The target is a protein-tyrosine-phosphatase from Actinomycetes: MFRVMTVCTGNICRSPMAARMLRRALRDAGLEDDVEVGSSGTSRWELGKPIDPRARAVLEADEIDSASHRAREFDPAWFTDLDLILAMDVDHYDELRELAPDRRAAEKVHMFRGFVDGTGDLDPQDAGISDPWYGTDADFATTHRLIAEALPSLVGWIRDHRDAGIAHR

The starting design is a 70-residue minibinder: QLSPFEIRYQLKQRVKALRAAGYDKSNREYREFVELVEEAQRVMRKIERKQRRGEDPSEEIRELERLLAQ

Predicted complex (target, then binder):
């Protein structure tokens, strides 16, 4: 099983949207049985809360269910079990790499939008998705679009690397 | 006096009040306040990390106090 986790701050907007959209894209690509996708936050501030209602509305318009989501804090012990860790912005990227126990673990951390179009050596500053919580419904629509733009390349990358993750286990 | 949790709660409540009053990102003062809140949250997370590691967070506490004085 190839294990993927999206990470933002509170785990109520960006990372649960990204995880649900990625899970749907993987299912559509026939990879559902090979890949698990979860999400978490760099803080415990929203622990136990459902997805933000505005994020839920955008996902529902895209026919994606999120009712079972409950916010949780990222646990550094998970580095050993995770194959790919997807930071939603540069703060998450930096914090996750600092939490990593060694260089091998830190190398599992990638920017979510680092998978958009030709960005192999992407500067993390340029690949962030800003927190829509402070904005309007338009900011949540923007978040959805920015996530969607990364999905084709991300699914392709996961398809190509899933056997390597299994072999390491 | 206030914990990072209580500070975050107070800041988030103020953001909610401003949004309820009709402010959004088209307003420069609102954008500046959001930037302040996000910076304060980054500092608060760094304080929490240092505390978990047994490291001295005094510099970050002073920075948080400076931000909140704005």
């Amino acid at each position: 099983m190839f294990r993927v986790m999206t990470v933002c701050t509170g785990n109520i907007c960006r990372s649960p949207m990204a995880a649900r959209m990625l899970r749907r894209a993987l299912r559509d690509a026939g990879l559902e049985d090979d890949v698990e996708v979860g999400s978490s936050g760099t803080s415990r501030w929203e622990l136990g809360k459902p997805i933000d209602p505005r994020a839920r509305a955008v996902l529902e318009a895209d026919e994606i269910d999120s009712a079972s989501h409950r916010a949780r804090e990222f646990d550094p012990a998970w580095f050993t079990d995770l194959d790919l860790i997807l930071a939603m912005d540069v703060d998450h990227y930096d914090e996750l790499r600092e939490l990593a126990p060694d260089r091998r673990a830190a190398e599992k951390v990638h920017m979510f939008r680092g998978f958009v179009d030709g960005t192999g050596d992407l500067d993390p500053q340029d690949a962030g998705i800003s927190d829509p919580w402070y904005g309007t419904d338009a900011d949540f629509a923007t978040t959805h679009r920015l996530i969607a733009e990364a999905l084709p390349s991300l699914v392709g990358w996961i398809r190509d690397h899933r056997d390597a993750g299994i072999a390491h286990r | 006096q206030l914990s990072p949790f209580e500070i975050r709660y107070q800041l988030k409540q103020r953001v909610k009040a401003l949004r309820a009053a009709g402010y959004d990102k088209s307003n420069r003062e609102y954008r500046e306040f959001v930037e302040l809140v996000e910076e304060a949250q980054r500092v608060m997370r760094k304080i929490e990390r240092k505390q978990r590691r047994g490291e001295d967070p005094s510099e970050e506490i002073r920075e948080l106090e400076r931000l909140l004085a704005q």

The site centres on three aromatic residues in the target's loops: W45, W133 and Y134. The binder's first helix lays K12, V15 and K16 against target W133, and its second gathers V34, V37 and E38 around target Y134. Binder R8, Q41, M44, R45 and E48 surround target W45. Nearby acidic residues of the target, including E46, E73, D91, E95 and D139, pair with basic side chains on the binder.

All structures and binding changes here are computational predictions, not laboratory observations. Each candidate is made from the template, meaning the best design so far, and every change is to the binder.

Do D24→W, R49→K and R52→A leave the target bound more firmly than the starting template does?

Result: No, far less firmly, by prediction. In the template, R49 and R52 on the second helix form salt bridges with target E95 and E73, while loop residue D24 grazes target T136. Alanine cannot keep a salt bridge, and lysine offers its charge with a shorter reach. The candidate cannot be placed reliably on the target, however, and no one change can be blamed.

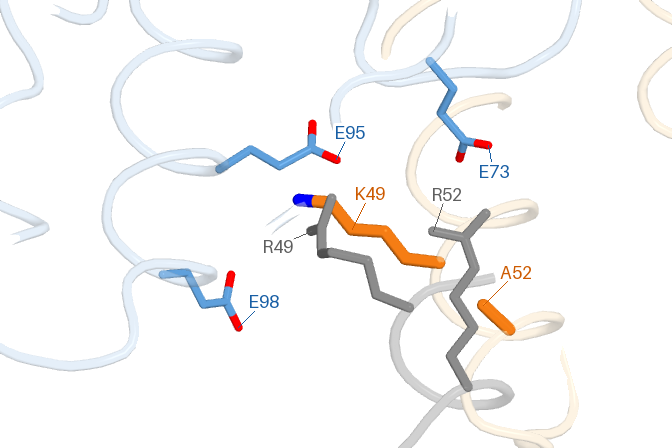
R49→K and R52→A are shown with target E73, E95 and E98, with old side chains gray, new ones orange and target residues blue. In every panel, a dashed line is a polar contact in that particular model; the discussion ignores those that don't recur across predictions.

How would E48→F change the binder's engagement with the target?

Result: It weakens predicted engagement. Binder E48, on the second helix, both rests against target W45 and hydrogen-bonds to it. A phenylalanine side chain cannot make that bond, which may explain the loss, though where the new ring sits is uncertain.

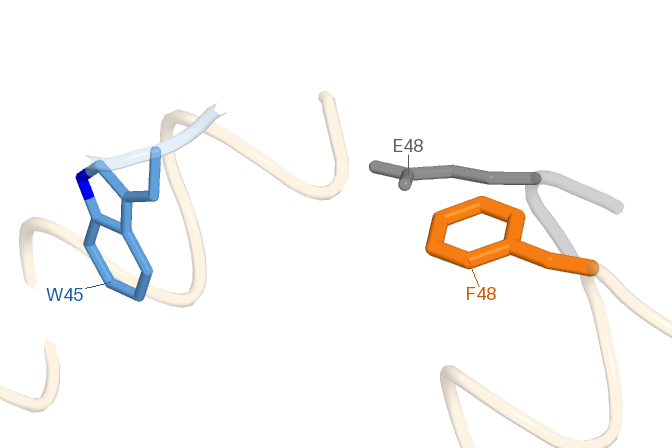
E48→F is shown with target W45.

What do K16→R, Y30→F and R49→H do to affinity?

Result: They are predicted to reduce it. In the template, K16 lies against target W133, Y30 hydrogen-bonds to the backbone of target Y134, and R49 pairs with target E95. Phenylalanine lacks tyrosine's hydroxyl and histidine is mostly uncharged, so those polar links may suffer. No dependable pose is available to check this.

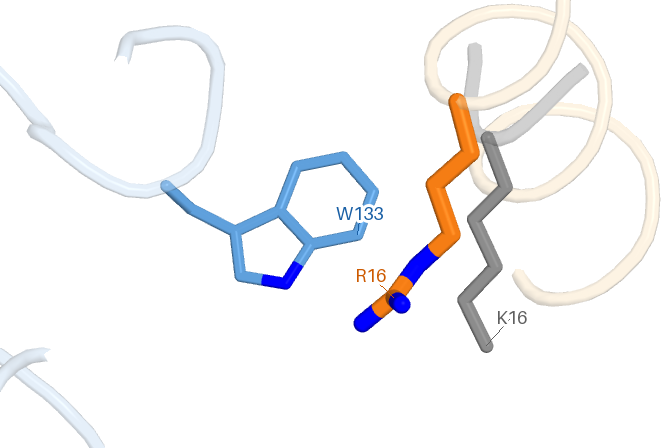
K16→R is shown with target W133.

Is the target held more firmly after M44→R?

Result: No, the modelled hold is much weaker. Binder M44 presses a flexible, nonpolar side chain from the second helix against target W45. Arginine's position is unresolved, but a charge that prefers water probably fits poorly into this packing.

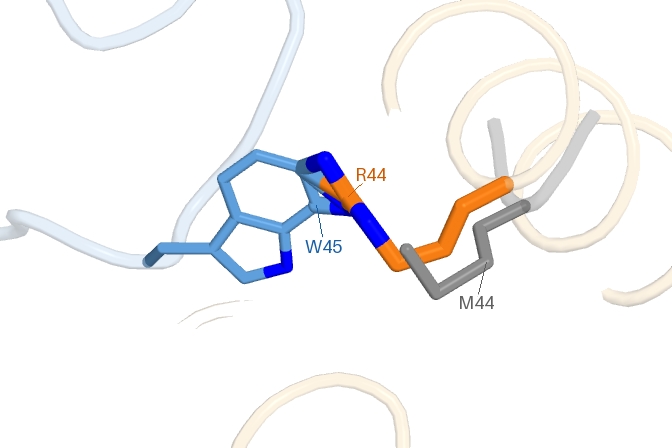
M44→R is shown with target W45.

How does engagement respond to I61→V?

Result: Computed engagement is about the same, and the template stays. Position 61 is on the binder's third helix, where neither isoleucine nor the smaller valine keeps any lasting contact with the target.

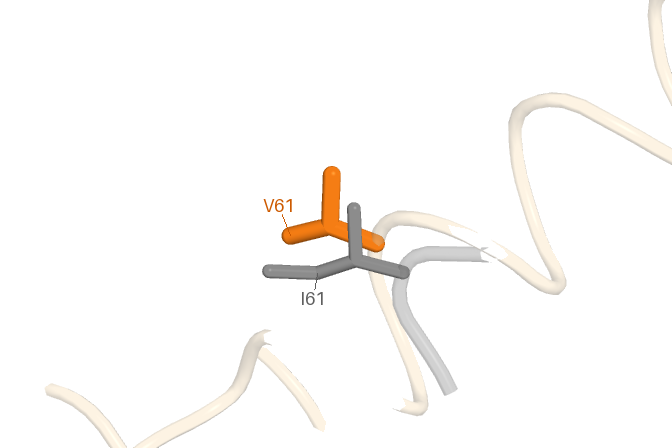
I61→V is shown with no target residue close enough to draw.

What happens to affinity with R8→Q, K12→G and V37→A?

Result: Predicted affinity falls. Template R8 touches target W45 and pairs with target E46, while K12 and V37 cover target W133 and Y134, respectively. The changes remove charge and trim side chains at all three rings, and glycine may also loosen the first helix. With no settled pose, these possible causes cannot be separated.

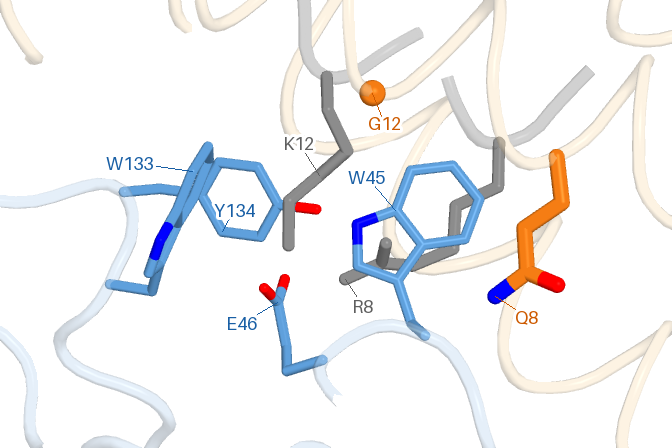
R8→Q and K12→G are shown with target W45, E46, W133 and Y134.

Does V37→H give a firmer hold than the template has?

Result: No, a looser one is predicted. On the second helix, valine sits against target Y134, whereas histidine only brushes it. Binder E38 also loses its close approach to the like-charged target D131, but any relief is apparently too small to compensate. A compact, nonpolar side chain seems to suit this position.

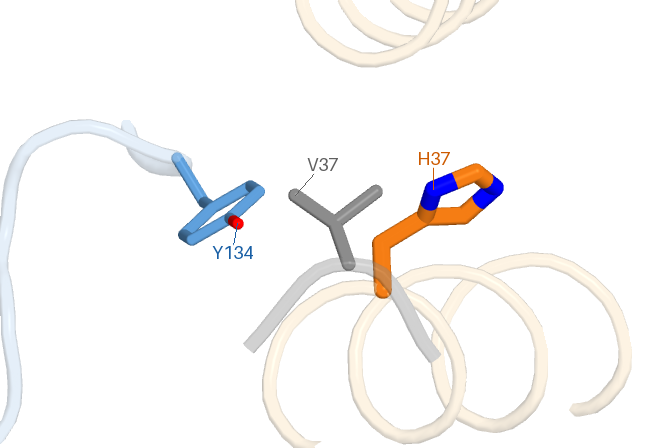
V37→H is shown with target Y134.

How would K16→Y, R19→E and Y30→H alter engagement?

Result: They greatly weaken it in the model. Template K16 leans on target W133, and R19 and Y30 hydrogen-bond to the target backbone at W133 and Y134. All three changes therefore concern the same target loop. They may disrupt the grip on it together, although the candidate's placement is too uncertain to tell.

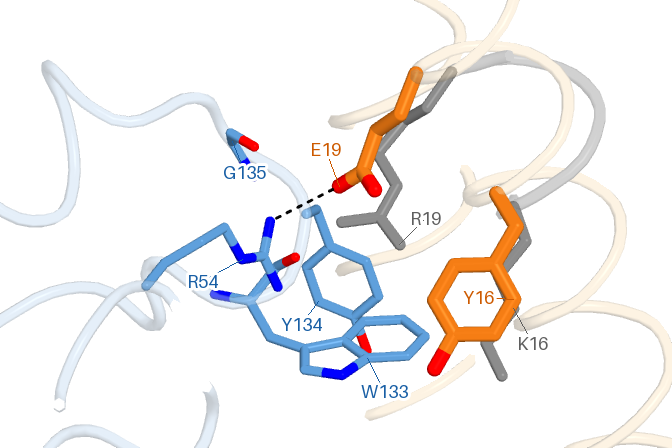
R19→E and K16→Y are shown with target R54, W133, Y134 and G135.

What does R19→D alone do to affinity?

Result: It sharply reduces predicted affinity. Binder R19, on the first helix, lies near the positive target R54, so an acid might look attractive. But arginine also hydrogen-bonds to the backbone of target W133, and the short aspartate cannot act as the same kind of donor. No reliable pose emerges, but that bond plausibly matters more than the repulsion.

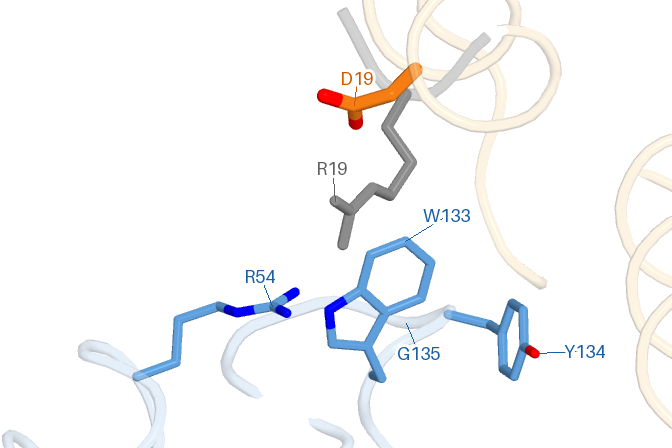
R19→D, laid onto the earlier design's pose, is shown with target R54, W133, Y134 and G135.

Would R19→Y leave the target more firmly bound?

Result: No, it is computed to be less firmly bound. Tyrosine removes the positive charge near target R54, but its own contacts cannot be established. Since both acidic and neutral replacements lose ground, arginine's reach and hydrogen bonding to the backbone of target W133 look valuable.

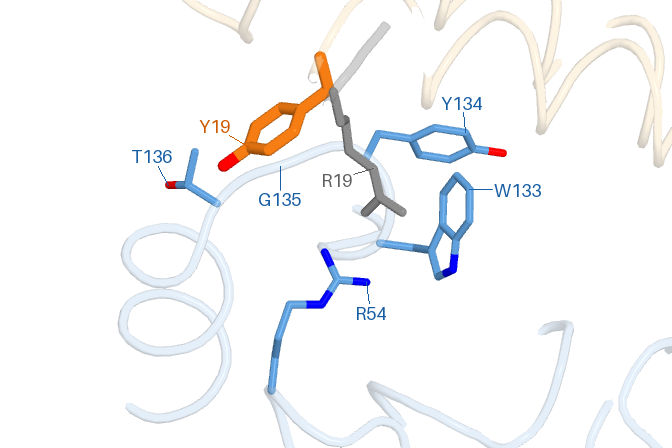
R19→Y is shown with target R54, W133, Y134, G135 and T136.

How does R45→L affect engagement?

Result: It strengthens predicted engagement, and this candidate becomes the template. Binder R45, on the second helix, touches target T9 and W45 and forms salt bridges with target D91 and E95. Leucine gives up those bridges and settles against target S43 and W45. The bridge from binder K25 to target D139 also disappears. Nonpolar packing beside the tryptophan seems to be worth more here than the ion pairs, perhaps because leucine has no charge to pull out of water.

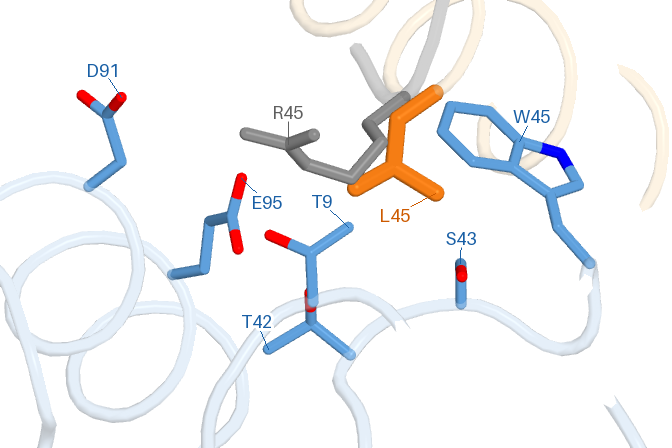
R45→L is shown with target T9, T42, S43, W45, D91 and E95.

What is the effect of E38→Q on affinity?

Result: Predicted affinity hardly moves, so the change is not kept. Glutamine preserves this second-helix contact with target Y134 and removes a negative charge near target D131. Elsewhere, binder K25 regains its bridge to target D139, while binder R49 loses its packing against target E95. These shifts may cancel, or each may be minor.

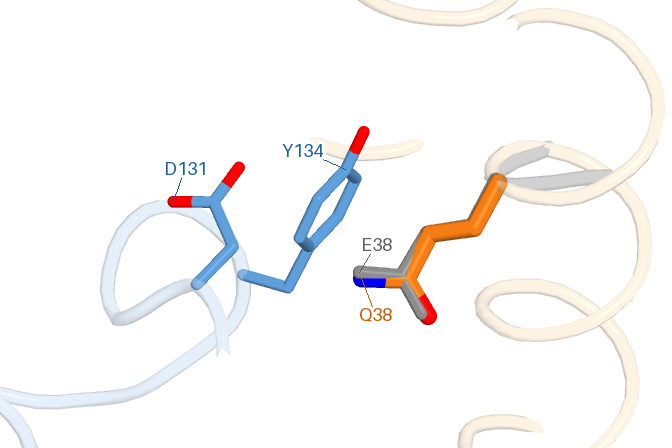
E38→Q is shown with target D131 and Y134.

Does V34→F tighten the hold on the target?

Result: No, the predicted hold loosens. Both side chains reach target Y134 from the second helix, but the first helix's contacts rearrange. Binder V15 loses target W133, and binder R19 loses its backbone hydrogen bond there, leaving target R54 and pairing with target D139. Binder K12 now touches target Y134, while binder K16 nears the like-charged target R54. The larger ring may be pushing the binder out of its fit.

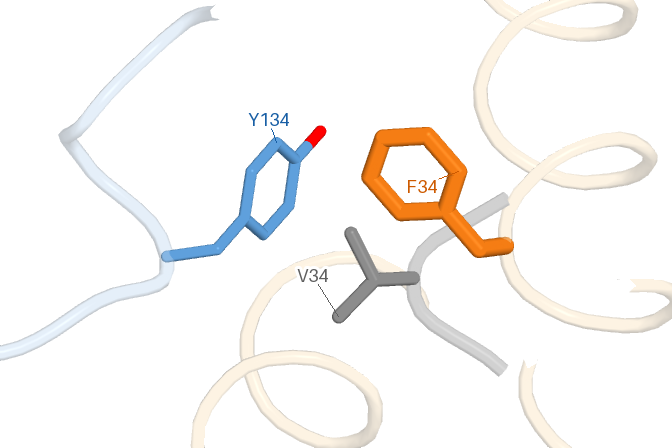
V34→F is shown with target Y134.

How would R8→V, V34→M and R49→S change engagement?

Result: They are expected to weaken it greatly. Template R8 contacts target W45 and E46, V34 meets target Y134, and R49 pairs with target E95 and hydrogen-bonds to the backbone of target T42. Valine and serine cannot keep the salt bridges, and methionine may crowd the tyrosine. Without a trustworthy pose, each change's share is unknown.

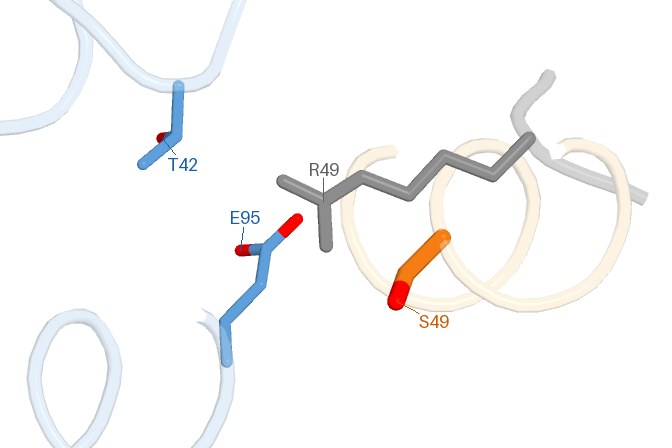
R49→S is shown with target T42 and E95.

What do R8→Y, D24→T and E38→Q do to affinity?

Result: They raise predicted affinity by a large margin, and all three enter the template. On the first helix, Y8 lies against target W45 and E46, replacing the salt bridge to E46 with a hydrogen bond. Binder T24 skims target T136 as aspartate does, and Q38 stays on target Y134 without the repulsion from target D131.

Binder F5 also gains contact with target W45 and K25 pairs again with target D139, while R49 loses its bond to target T42. Because E38→Q alone makes little difference and T24 has so little contact, aromatic packing around target W45 is a likely explanation, although no candidate isolates R8→Y.

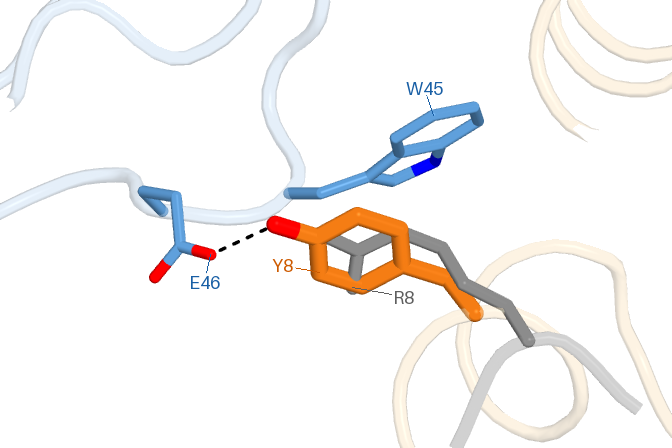
R8→Y is shown with target W45 and E46.

Is the target bound more firmly with F5→L, Y9→D and R52→E?

Result: No, about as firmly in the model, and the template stands. Binder L5 keeps the contact with target W45, and position 9 has no consistent partner before or after. Binder R52 attracts target E73 but sits near target R44. Glutamate reverses that arrangement, pairing with R44 while facing the like charge of E73, which may be an even trade.

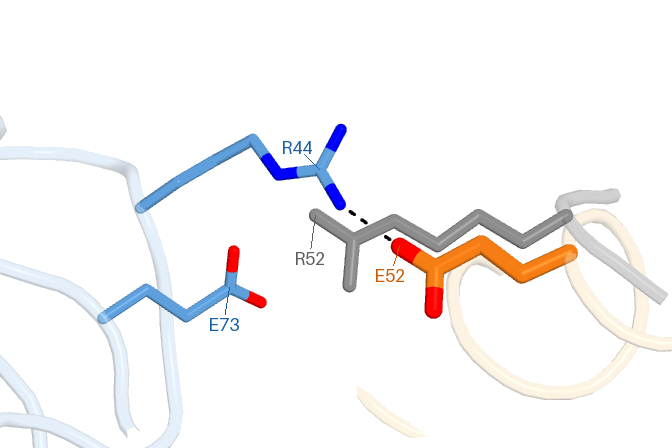
R52→E is shown with target R44 and E73.

How do V34→A, V37→A and R52→H affect engagement?

Result: Computed engagement is far weaker. Binder A34 scarcely reaches target Y134, although A37 still meets it, and H52 has no lasting partner in place of target E73. Binder Y8 and R19 also lose packing against target E46 and W133, respectively. New contacts from binder Q41 to target Y134 and binder R53 to target E98 do not compensate. Thinner cover around the tyrosine probably contributes, but the changes are not separated.

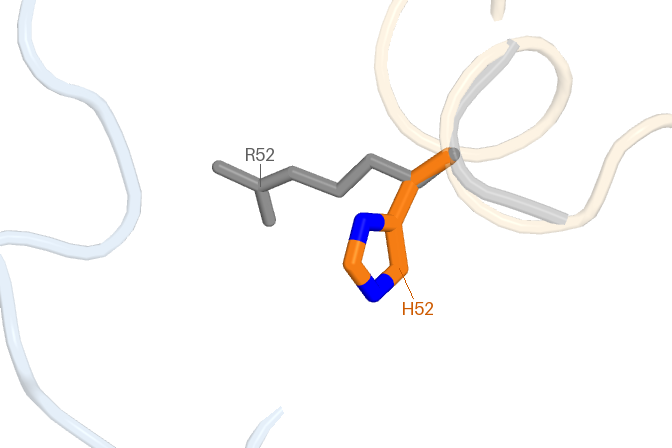
R52→H is shown with the old binder laid onto the new pose and no target residue close enough to draw.

What does K25→M do to affinity?

Result: It leaves predicted affinity roughly unchanged and is not kept. From its loop, binder K25 touches target Y134 and pairs with target D139. Methionine loses the bridge and only grazes the ring, which suggests that these contacts add little.

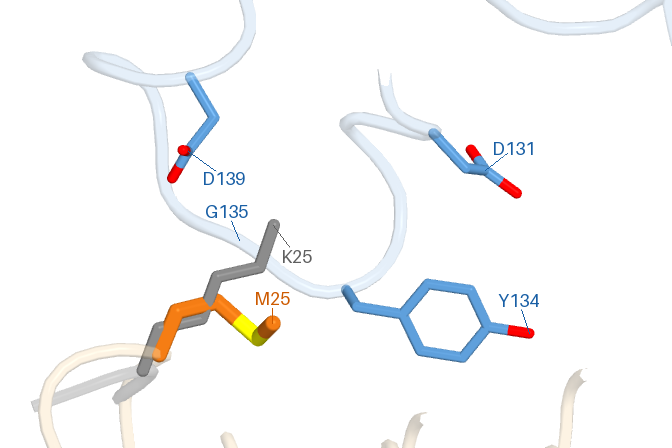
K25→M is shown with target D131, Y134, G135 and D139.

Does K16→E leave the target more firmly bound than the template does?

Result: No, binding is predicted to be about as firm, and the template stays. Glutamate rests against target W133 from the first helix just as lysine does. The contact may rely on the side chain's carbon stem more than on its charge.

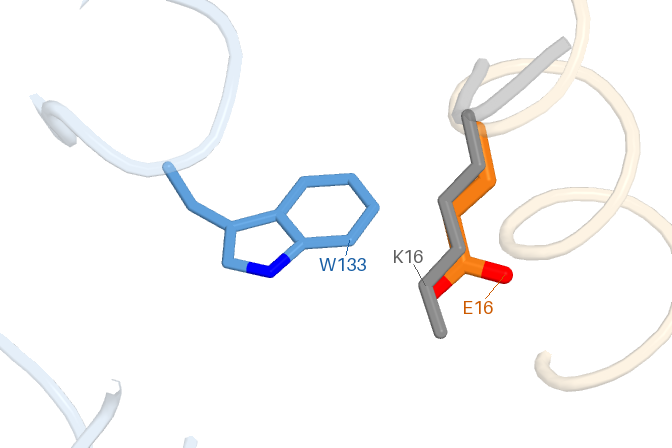
K16→E is shown with target W133.

The best design overall carries R8→Y, D24→T, E38→Q and R45→L. Its interface is modelled with confidence, and it is predicted to bind far better than the starting design.

Its sequence is: QLSPFEIYYQLKQRVKALRAAGYTKSNREYREFVELVQEAQRVMLKIERKQRRGEDPSEEIRELERLLAQ

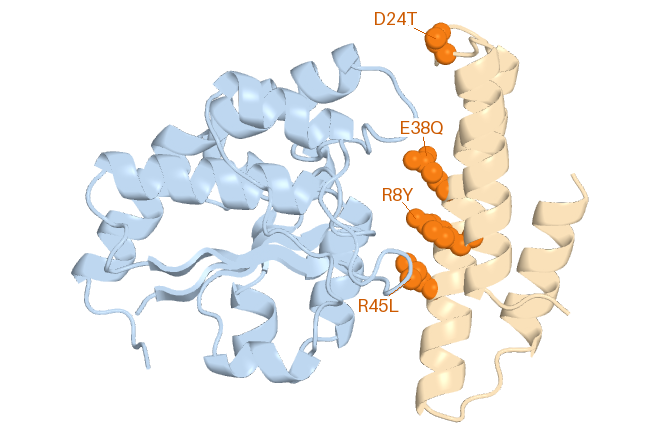
The whole final complex is shown with the target pale blue, the binder pale orange and the side chains that differ from the start as orange spheres.

The predictions favor a binder that fits closely around the target's three aromatic residues. At target W45, they favor aromatic or nonpolar side chains at binder positions 5, 8, 44 and 45, together with the hydrogen-bonding E48. Leucine at 45 is the only gain shown by a single change. At target W133 and Y134, they favor keeping binder R19 for its backbone hydrogen bond and compact valines at 34 and 37. Binder K12, V15, Y30 and Q41 complete that grip, though none is tested alone.

The predictions argue against arginine at binder position 44, phenylalanine at 34 or 48, histidine at 37, and an acid or tyrosine at 19. Candidates that shrink the valines at 34 or 37 also fare poorly, though always alongside other changes. Charge appears more negotiable at positions 16, 25, 38 and 52, so the predictions favor securing the packing and hydrogen bonds around the rings before adding salt bridges.